A helical glutamate, lying between a cluster of arginines and a strip of hydrophobic side chains, marks the site on this target, a DUF433 domain-containing protein from Planctomycetia.

The target sequence is: MSTEPRTPHTKFAHIAATPGIVGGEPRVSGTRIRVRDVVAVRDLQAATPEEIATIYYPHLSLAQVYAALAYYEDHRQEIDSLKEEEATFIADMRRSKPPYLDVGEGE

The starting binder is a nanobody: EVQLVESGGGLVQPGGSLRLSCAASGGTSGTNIMGWFRQAPGKEREFVAAISLTWGITAYADSVKGRFTISADNSKNTAYLQMNSLKPEDTAVYYCAKFESRENVDWGQGTLVTVSS

Here is the predicted structure of the unmutated complex.
Amino acid sequence: MSTEPRTPHTKFAHIAATPGIVGGEPRVSGTRIRVRDVVAVRDLQAATPEEIATIYYPHLSLAQVYAALAYYEDHRQEIDSLKEEEATFIADMRRSKPPYLDVGEGE
Amino acid sequence: EVQLVESGGGLVQPGGSLRLSCAASGGTSGTNIMGWFRQAPGKEREFVAAISLTWGITAYADSVKGRFTISADNSKNTAYLQMNSLKPEDTAVYYCAKFESRENVDWGQGTLVTVSS
């Protein structure tokens, strides 16, 4: 017989996901700044975590920035899929048949 | 609820330029995609340009590529459409759109652009 130690569920410090707040996406607790927003600034601006916390999101502490980046590393598939879904959706719009024009899908 | 306010339309001569703005207020969605569509009299509404506010990814209809530039100011939740080298066939009502999802789109009331000599 075996008894495995119980692994506690550990929430990410500083990160929350709340239905109805920014679409339920993971975000820095107490803010509307999503994990993907922090990742996007890092990648698009080549920003260091310190620059993110002082220039781009000066209301975030450095600890909060690192927590968002750490969450991303543990959830890369989830966060990267959001970017890929947007890229695909935007690329598909060039086909000139917008999916949501007033098509009378009524009622 | 999201409200979209377009501005910048008007009458311009062929070869001229206009800049459209679309400011979004209210509502918060997980998707930050804004775009421009247009509808000429007797025609279906057609895609012009779109941008991801988060990632800066853009796309353009072939008919406007190289002449129109979409941009955004994420801090203001606003998209811009710079329209250069305008042609009479660009005449249309231009609608701003904000996409919460592929199936959930908010539309502005439209702004008329007329390109005529």
């Amino acid at each position: 017989m075996s008894t495995e130690p119980r692994t506690p569920h550990t929430k990410f410090a500083h990160i929350a996901a709340t239905p109805g707040i920014v679409g339920g996406e993971p975000r820095v607790s107490g803010t509307r700044i999503r994990v993907r927003d922090v990742v996007a600034v890092r990648d698009l601006q080549a920003a260091t975590p310190e620059e993110i916390a002082t220039i781009y999101y000066p209301h975030l502490s450095l600890a909060q920035v690192y927590a968002a980046l750490a969450y991303y590393e543990d959830h890369r598939q989830e966060i990267d899929s959001l970017k890929e879904e947007e890229a695909t959706f935007i690329a598909d719009m060039r086909r000139s048949k917008p999916p949501y024009l007033d098509v009378g899908e009524g009622e | 609820e999201v409200q979209l306010v377009e501005s910048g339309g008007g009458l311009v001569q062929p070869g001229g330029s206009l800049r459209l703005s679309c400011a979004a207020s209210g509502g918060t969605s997980g998707t930050n995609i804004m775009g421009w569509f247009r509808q000429a009299p007797g025609k279906e509404r057609e895609f012009v340009a779109a941008i991801s506010l988060t990632w800066g990814i853009t796309a353009y209809a072939d008919s406007v590529k190289g002449r129109f530039t979409i941009s955004a100011d994420n801090s203001k939740n606003t998209a811009y459409l710079q329209m250069n080298s305008l042609k009479p066939e660009d005449t249309a009502v231009y609608y701003c759109a904000k996409f919460e999802s592929r199936e959930n789109v908010d539309w502005g009331q439209g702004t008329l652009v007329t390109v005529s000599s």

Numbering runs sequentially along each chain and follows no antibody scheme. Every structure and effect described here comes from a computed prediction of the interface, and none is measured.

The glutamate is target E86, the arginines are R32, R34 and R36, and the strip is F89, I90 and M93. At the start, the binder's CDR1 and CDR2 meet the arginines and the glutamate, all three CDRs share the strip with framework F47, and other framework residues reach the target loop around P98 and L101. Each candidate applies edits to the template, meaning the best binder so far, and is compared with it.

The first candidate is G30->S, at a CDR1 glycine whose backbone hydrogen-bonds to target R34 and R36. In its presence, predicted binding appears unaffected. Serine keeps both bonds, which plausibly explains the tolerance: a main-chain contact can survive the addition of a small side chain.

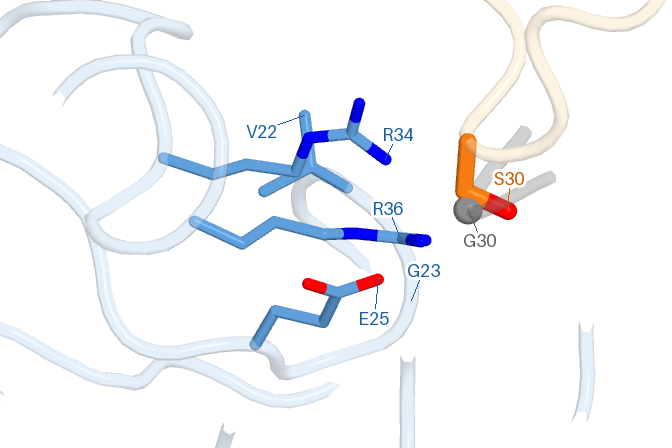
G30->S, with the old residue in gray, the new one in orange, and target residues including V22, R34 and R36 in blue. These views use one predicted model apiece and draw its polar contacts as dashes; the description keeps to bonds found in a majority of the models.

T58->S removes a methyl group from a CDR2 threonine that only grazes target I90. Swap it in and the binder is predicted to bind much like the template. Serine brushes the same residue, so the methyl seems to contribute little.

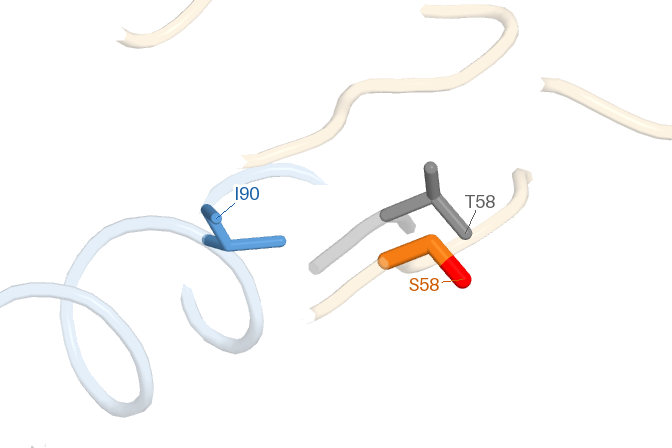
T58->S beside target I90.

F99->I + E103->I edits CDR3, where the phenylalanine rests on target F89 and M93 and the glutamate has no lasting contact. With this pair on the binder, modelled binding is flat. Binder I99 covers the same two residues and I103 stays free, while binder A50 loses touch with target M93. A branched hydrophobic side chain can apparently stand in for the ring.

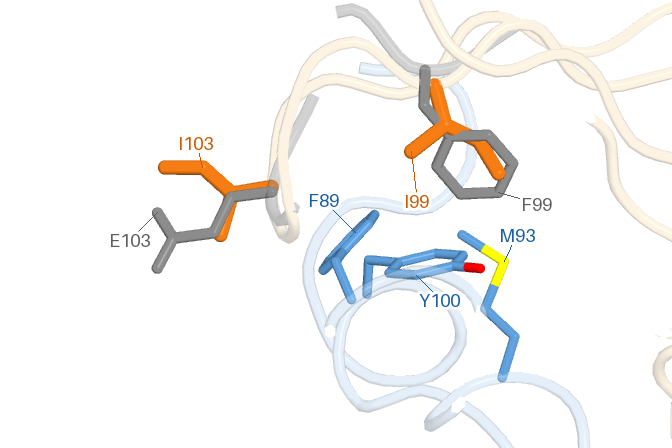
F99->I + E103->I near target F89, M93 and Y100, with the old binder laid onto the new pose.

E103->T changes that unengaged CDR3 glutamate alone. Here the edit keeps predicted binding steady. Threonine finds no stable partner either, suggesting that the charge at this position matters little to the interface.

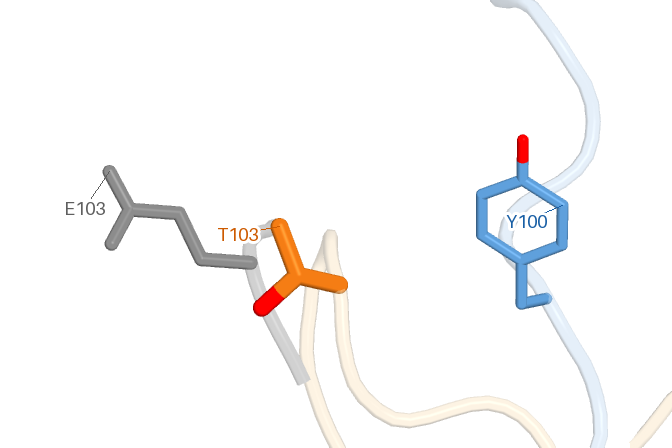
E103->T with target Y100 nearby.

I33->L + I57->V alters two isoleucines: the first, in CDR1, lies against target E86, F89 and I90, and the second, in CDR2, against A87 and I90. With both present, predicted binding appears greatly diminished. The binder can no longer be placed reliably, so there are no new contacts to read. Altered branching or a lost carbon may spoil the fit around target I90, but the two effects cannot be separated.

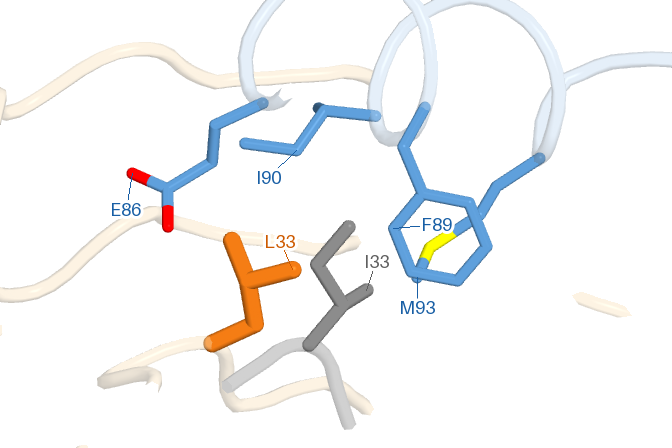
I33->L among target E86, F89, I90 and M93.

T31->K lengthens a CDR1 residue that skims target R36 and E86. Swap in the lysine and expected binding ends up level with the template. It lies along target E85, E86 and F89 and forms a salt bridge with E85. The cost of desolvating and ordering a flexible side chain may cancel what those contacts offer.

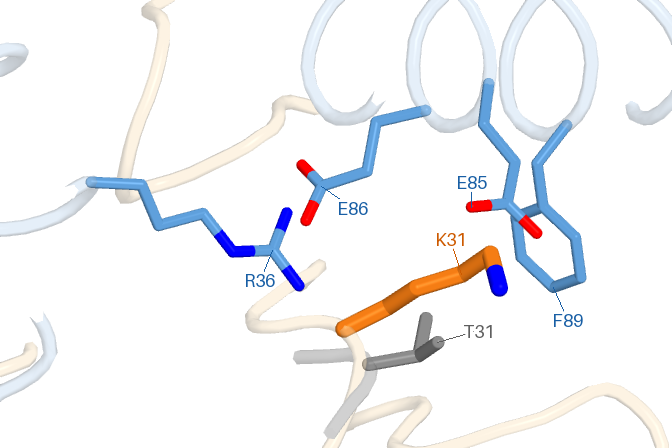
T31->K with target R36, E85, E86 and F89.

G30->S + I33->V revisits two CDR1 residues, the glycine bonded through its backbone to target R34 and R36 and the isoleucine seated on E86, F89 and I90. With these on the binder, predicted binding is up, and the candidate becomes the template. Valine keeps all three partners, while serine now only brushes target V22 and R32. Binder N32 gains a hydrogen bond to target R34, and binder F99 reaches target P99. The serine alone is neutral, so a smaller, still beta-branched residue at 33 may let the loop settle differently, although valine is not tested by itself.

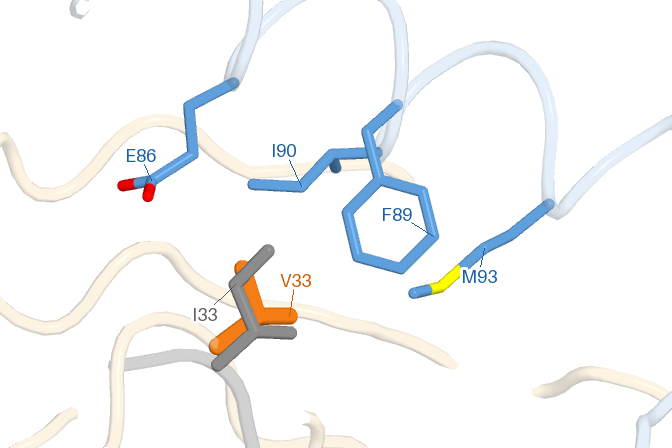
I33->V among target E86, F89, I90 and M93.

W55->P replaces the CDR2 tryptophan that spans target R36, A40, L82, K83 and E86. Here the edit sharply lowers predicted binding. No dependable binding orientation emerges. Proline removes a broad aromatic surface and constrains the backbone, and either change could unseat the loop.

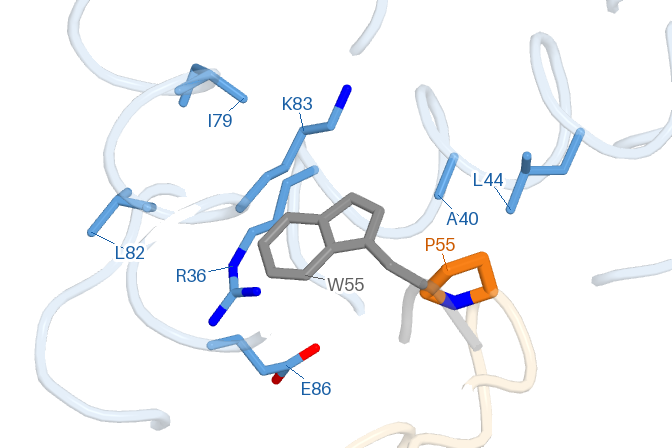
W55->P facing target R36, A40, L82, K83 and E86.

S52->N + I57->V changes the CDR2 serine that sits against target E86 and hydrogen-bonds to it, along with the isoleucine touching target K83, A87 and I90. In their presence, modelled binding appears much weaker. The complex is too uncertain to inspect. Asparagine may be too long for the serine's place, though the valine, which also features in an earlier large loss, could be responsible.

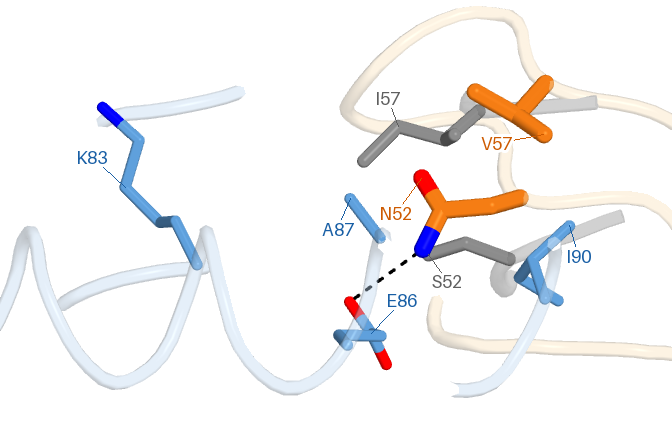
S52->N + I57->V beside target K83, E86, A87 and I90.

T28->I + T54->Y replaces a CDR1 threonine that grazes target R32 and a CDR2 threonine that hydrogen-bonds to target R34 and D37 while leaning on R36. Swap these in and the binder ends up far weaker in the prediction. Binder I28 holds no contact, and Y54 rests on target D37 and A40 without the hydrogen bonds. Losing those bonds in a charged patch is the likelier cause, though neither edit is isolated.

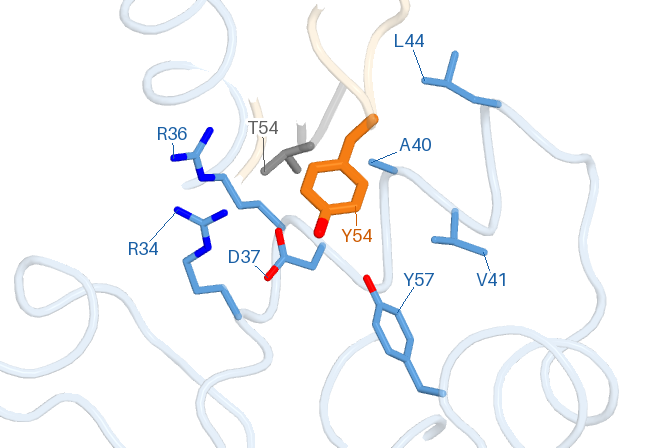
T54->Y near target R34, R36, D37 and A40.

S52->Y + T54->W puts large rings in place of the two CDR2 hydroxyl residues, one bonded to target E86 and the other to R34 and D37. With this pair on the binder, computed binding is far down. No trustworthy arrangement is found. The rings probably crowd a region where short side chains allow a close approach.

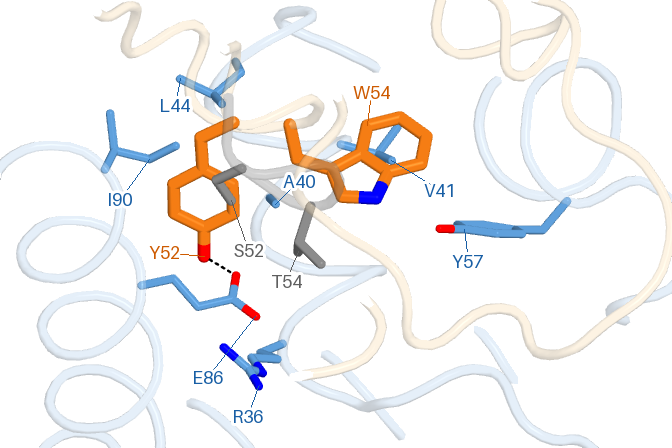
S52->Y + T54->W with target R36, A40, L44, E86 and I90.

N32->K changes the CDR1 asparagine that hydrogen-bonds to target R34. Here the edit lowers predicted binding. Lysine still touches the arginine, but sets a positive charge beside it in place of the bond, so repulsion is a reasonable explanation. Binder S52 also loses its packing against target E86, and binder F99 its contact with target P99.

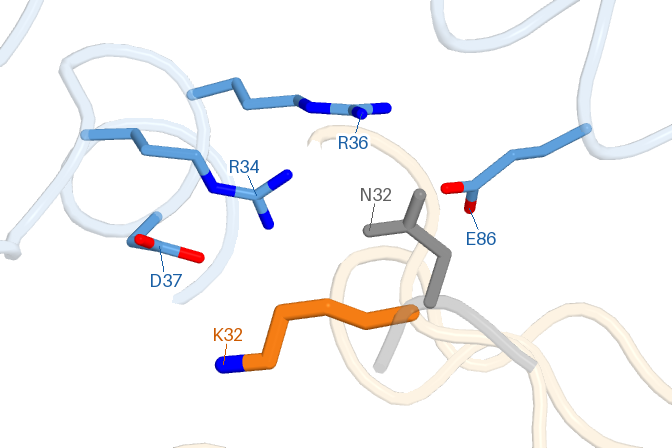
N32->K near target R34, R36, D37 and E86.

W55->Y returns to the tryptophan lying across target R36, A40, L82, K83 and E86. In the presence of tyrosine, predicted binding appears enhanced, and the edit joins the template. The ring keeps target A40, K83 and E86. Binder S30 regains a backbone bond to target R34, while binder T54 comes away from R36. A compact ring with a polar tip may suit this partly charged surface, although the contacts do not fully explain the gain.

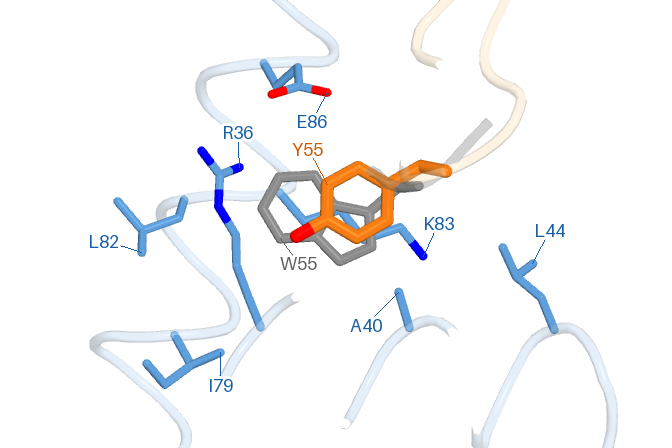
W55->Y facing target R36, A40, L82, K83 and E86.

I57->Y + A59->Y enlarges two CDR2 residues, the first resting on target A87 and I90 and the second on I90 and R94. Swap in both and the result is a much weaker predicted binder. Binder Y57 touches and hydrogen-bonds to target K83, Y59 keeps only I90, and the nanobody shifts. Binder E100 gains a bond to the backbone of target V22 and a salt bridge with R32, but binder S30 loses its bond to R34 and S52 its packing against E86. The added bulk seems to displace the binder at a cost the new polar contacts do not repay.

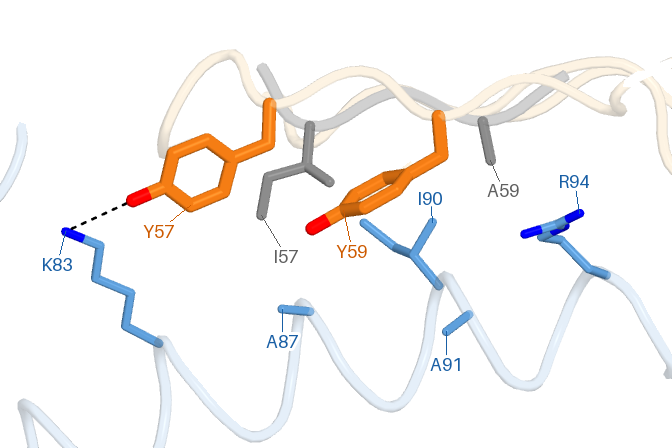
I57->Y + A59->Y along target K83, A87, I90, A91 and R94.

D106->E extends a CDR3 aspartate with no persistent target contact. With it on the binder, expected binding is flat. The glutamate also stays unengaged, and although binder R45 slips off target L101, that peripheral contact seems dispensable here.

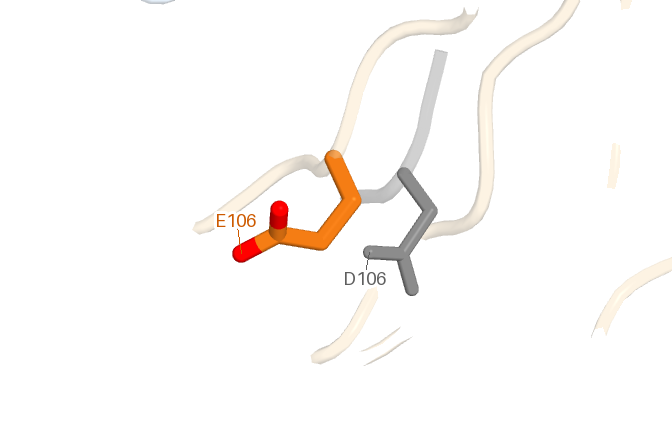
D106->E, with no target residue close enough to draw.

S30->G + A59->Q reverts the serine whose backbone bonds to target R34 and lengthens the alanine on target I90 and R94. Here the pair keeps modelled binding steady, and the template stands. All of those contacts persist. Position 30 again seems to work through its main chain, and flexible glutamine can probably adapt to the space at 59.

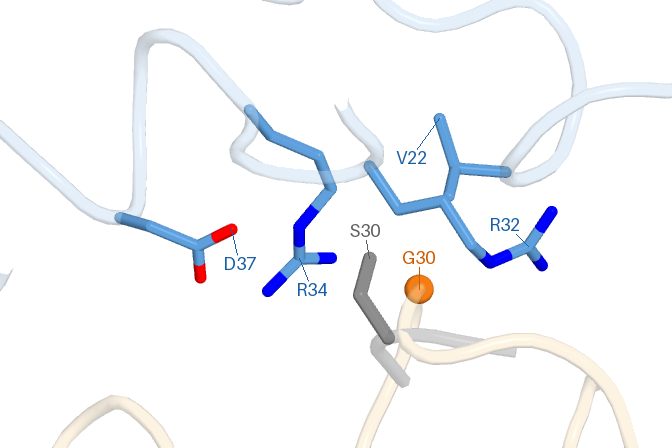
S30->G near target V22, R32, R34 and D37.

Y55->F + N104->D strips the hydroxyl from the ring on target A40, K83 and E86, and adds a charge at a CDR3 position with no regular contact. With both present, predicted binding appears greatly diminished. Binder F55 leaves target A40 and picks up R36 and L82, while binder D104 stays free. Binder T54 trades its bond to target R34 for packing against R36, and S52 sits less closely on E86. These changes suggest that the hydroxyl helps position CDR2, but an effect of the new charge cannot be excluded.

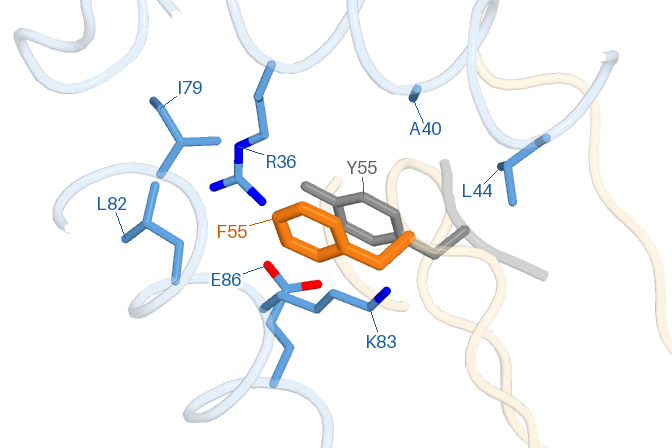
Y55->F facing target R36, A40, L82, K83 and E86.

S52->H changes only the serine that touches and hydrogen-bonds to target E86. Swap in histidine and predicted binding ends up far weaker. The binder has no reliable placement. This single edit supports what the asparagine and tyrosine candidates suggest: there is probably room for only a very small hydrogen-bond donor here.

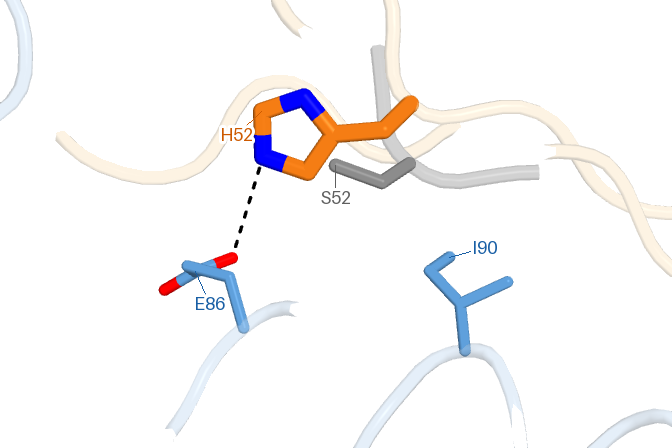
S52->H beside target E86 and I90.

Y55->Q + I57->L replaces the ring on target A40, K83 and E86 and the isoleucine on A87 and I90. With these on the binder, computed binding is down steeply. Glutamine touches target K83 and hydrogen-bonds to its backbone and to E86, while leucine keeps only A87. Binder T54 now rests on target D37 and bonds to E86, and both it and binder S30 lose their bonds to target R34. The new bonds apparently cannot replace the lost packing and the hold on R34, though each edit's share is unknown.

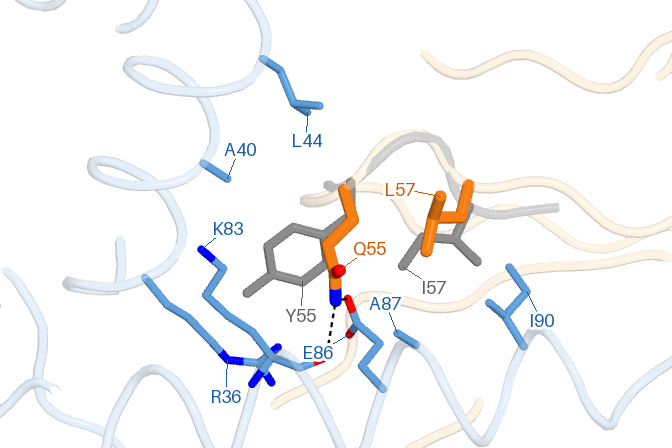
Y55->Q + I57->L with target A40, K83, E86, A87 and I90.

The best design overall carries G30->S + I33->V + W55->Y: EVQLVESGGGLVQPGGSLRLSCAASGGTSSTNVMGWFRQAPGKEREFVAAISLTYGITAYADSVKGRFTISADNSKNTAYLQMNSLKPEDTAVYYCAKFESRENVDWGQGTLVTVSS

It is predicted to bind far better than the starting nanobody, with moderate confidence in the modelled interface.

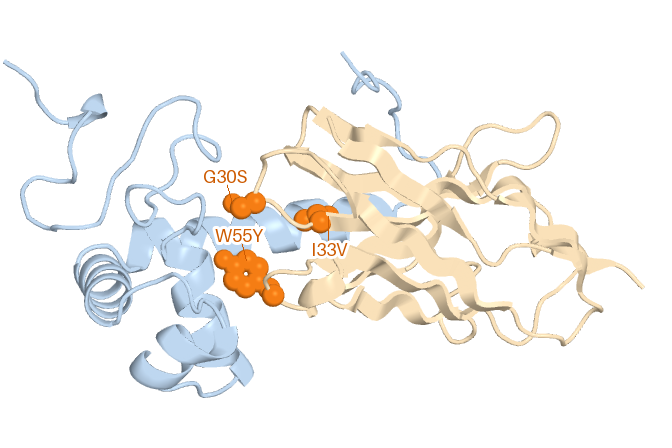
The final complex, with the target in pale blue, the binder in pale orange, and the side chains from G30->S + I33->V + W55->Y as orange spheres.

The predictions favor a binder that fits closely around target E86 while holding target R34. In CDR2, that means serine at 52 to bond to the glutamate, a short polar residue such as threonine at 54 to bond to the arginine, and tyrosine at 55 against target A40 and K83. The backbone at binder position 30 adds another bond to R34, with either glycine or serine. Along the target's hydrophobic strip, they favor beta-branched side chains, valine at binder position 33 and isoleucine at 57, although the evidence for these and for 54 comes from paired edits. Binder F47 and a hydrophobic residue at 99 cover the rest of the strip.

The predictions disfavor larger residues at binder position 52, a positive charge at 32 and proline at 55. Less certainly, they also disfavor bulky rings at 54, 57 and 59, and giving up the tyrosine's ring or hydroxyl at 55. Binder positions 31, 58, 103 and 106 tolerate the edits tried without predicted benefit, and extra hydrogen bonds or salt bridges do not appear to make up for a disturbed fit around target E86, I90 and R34.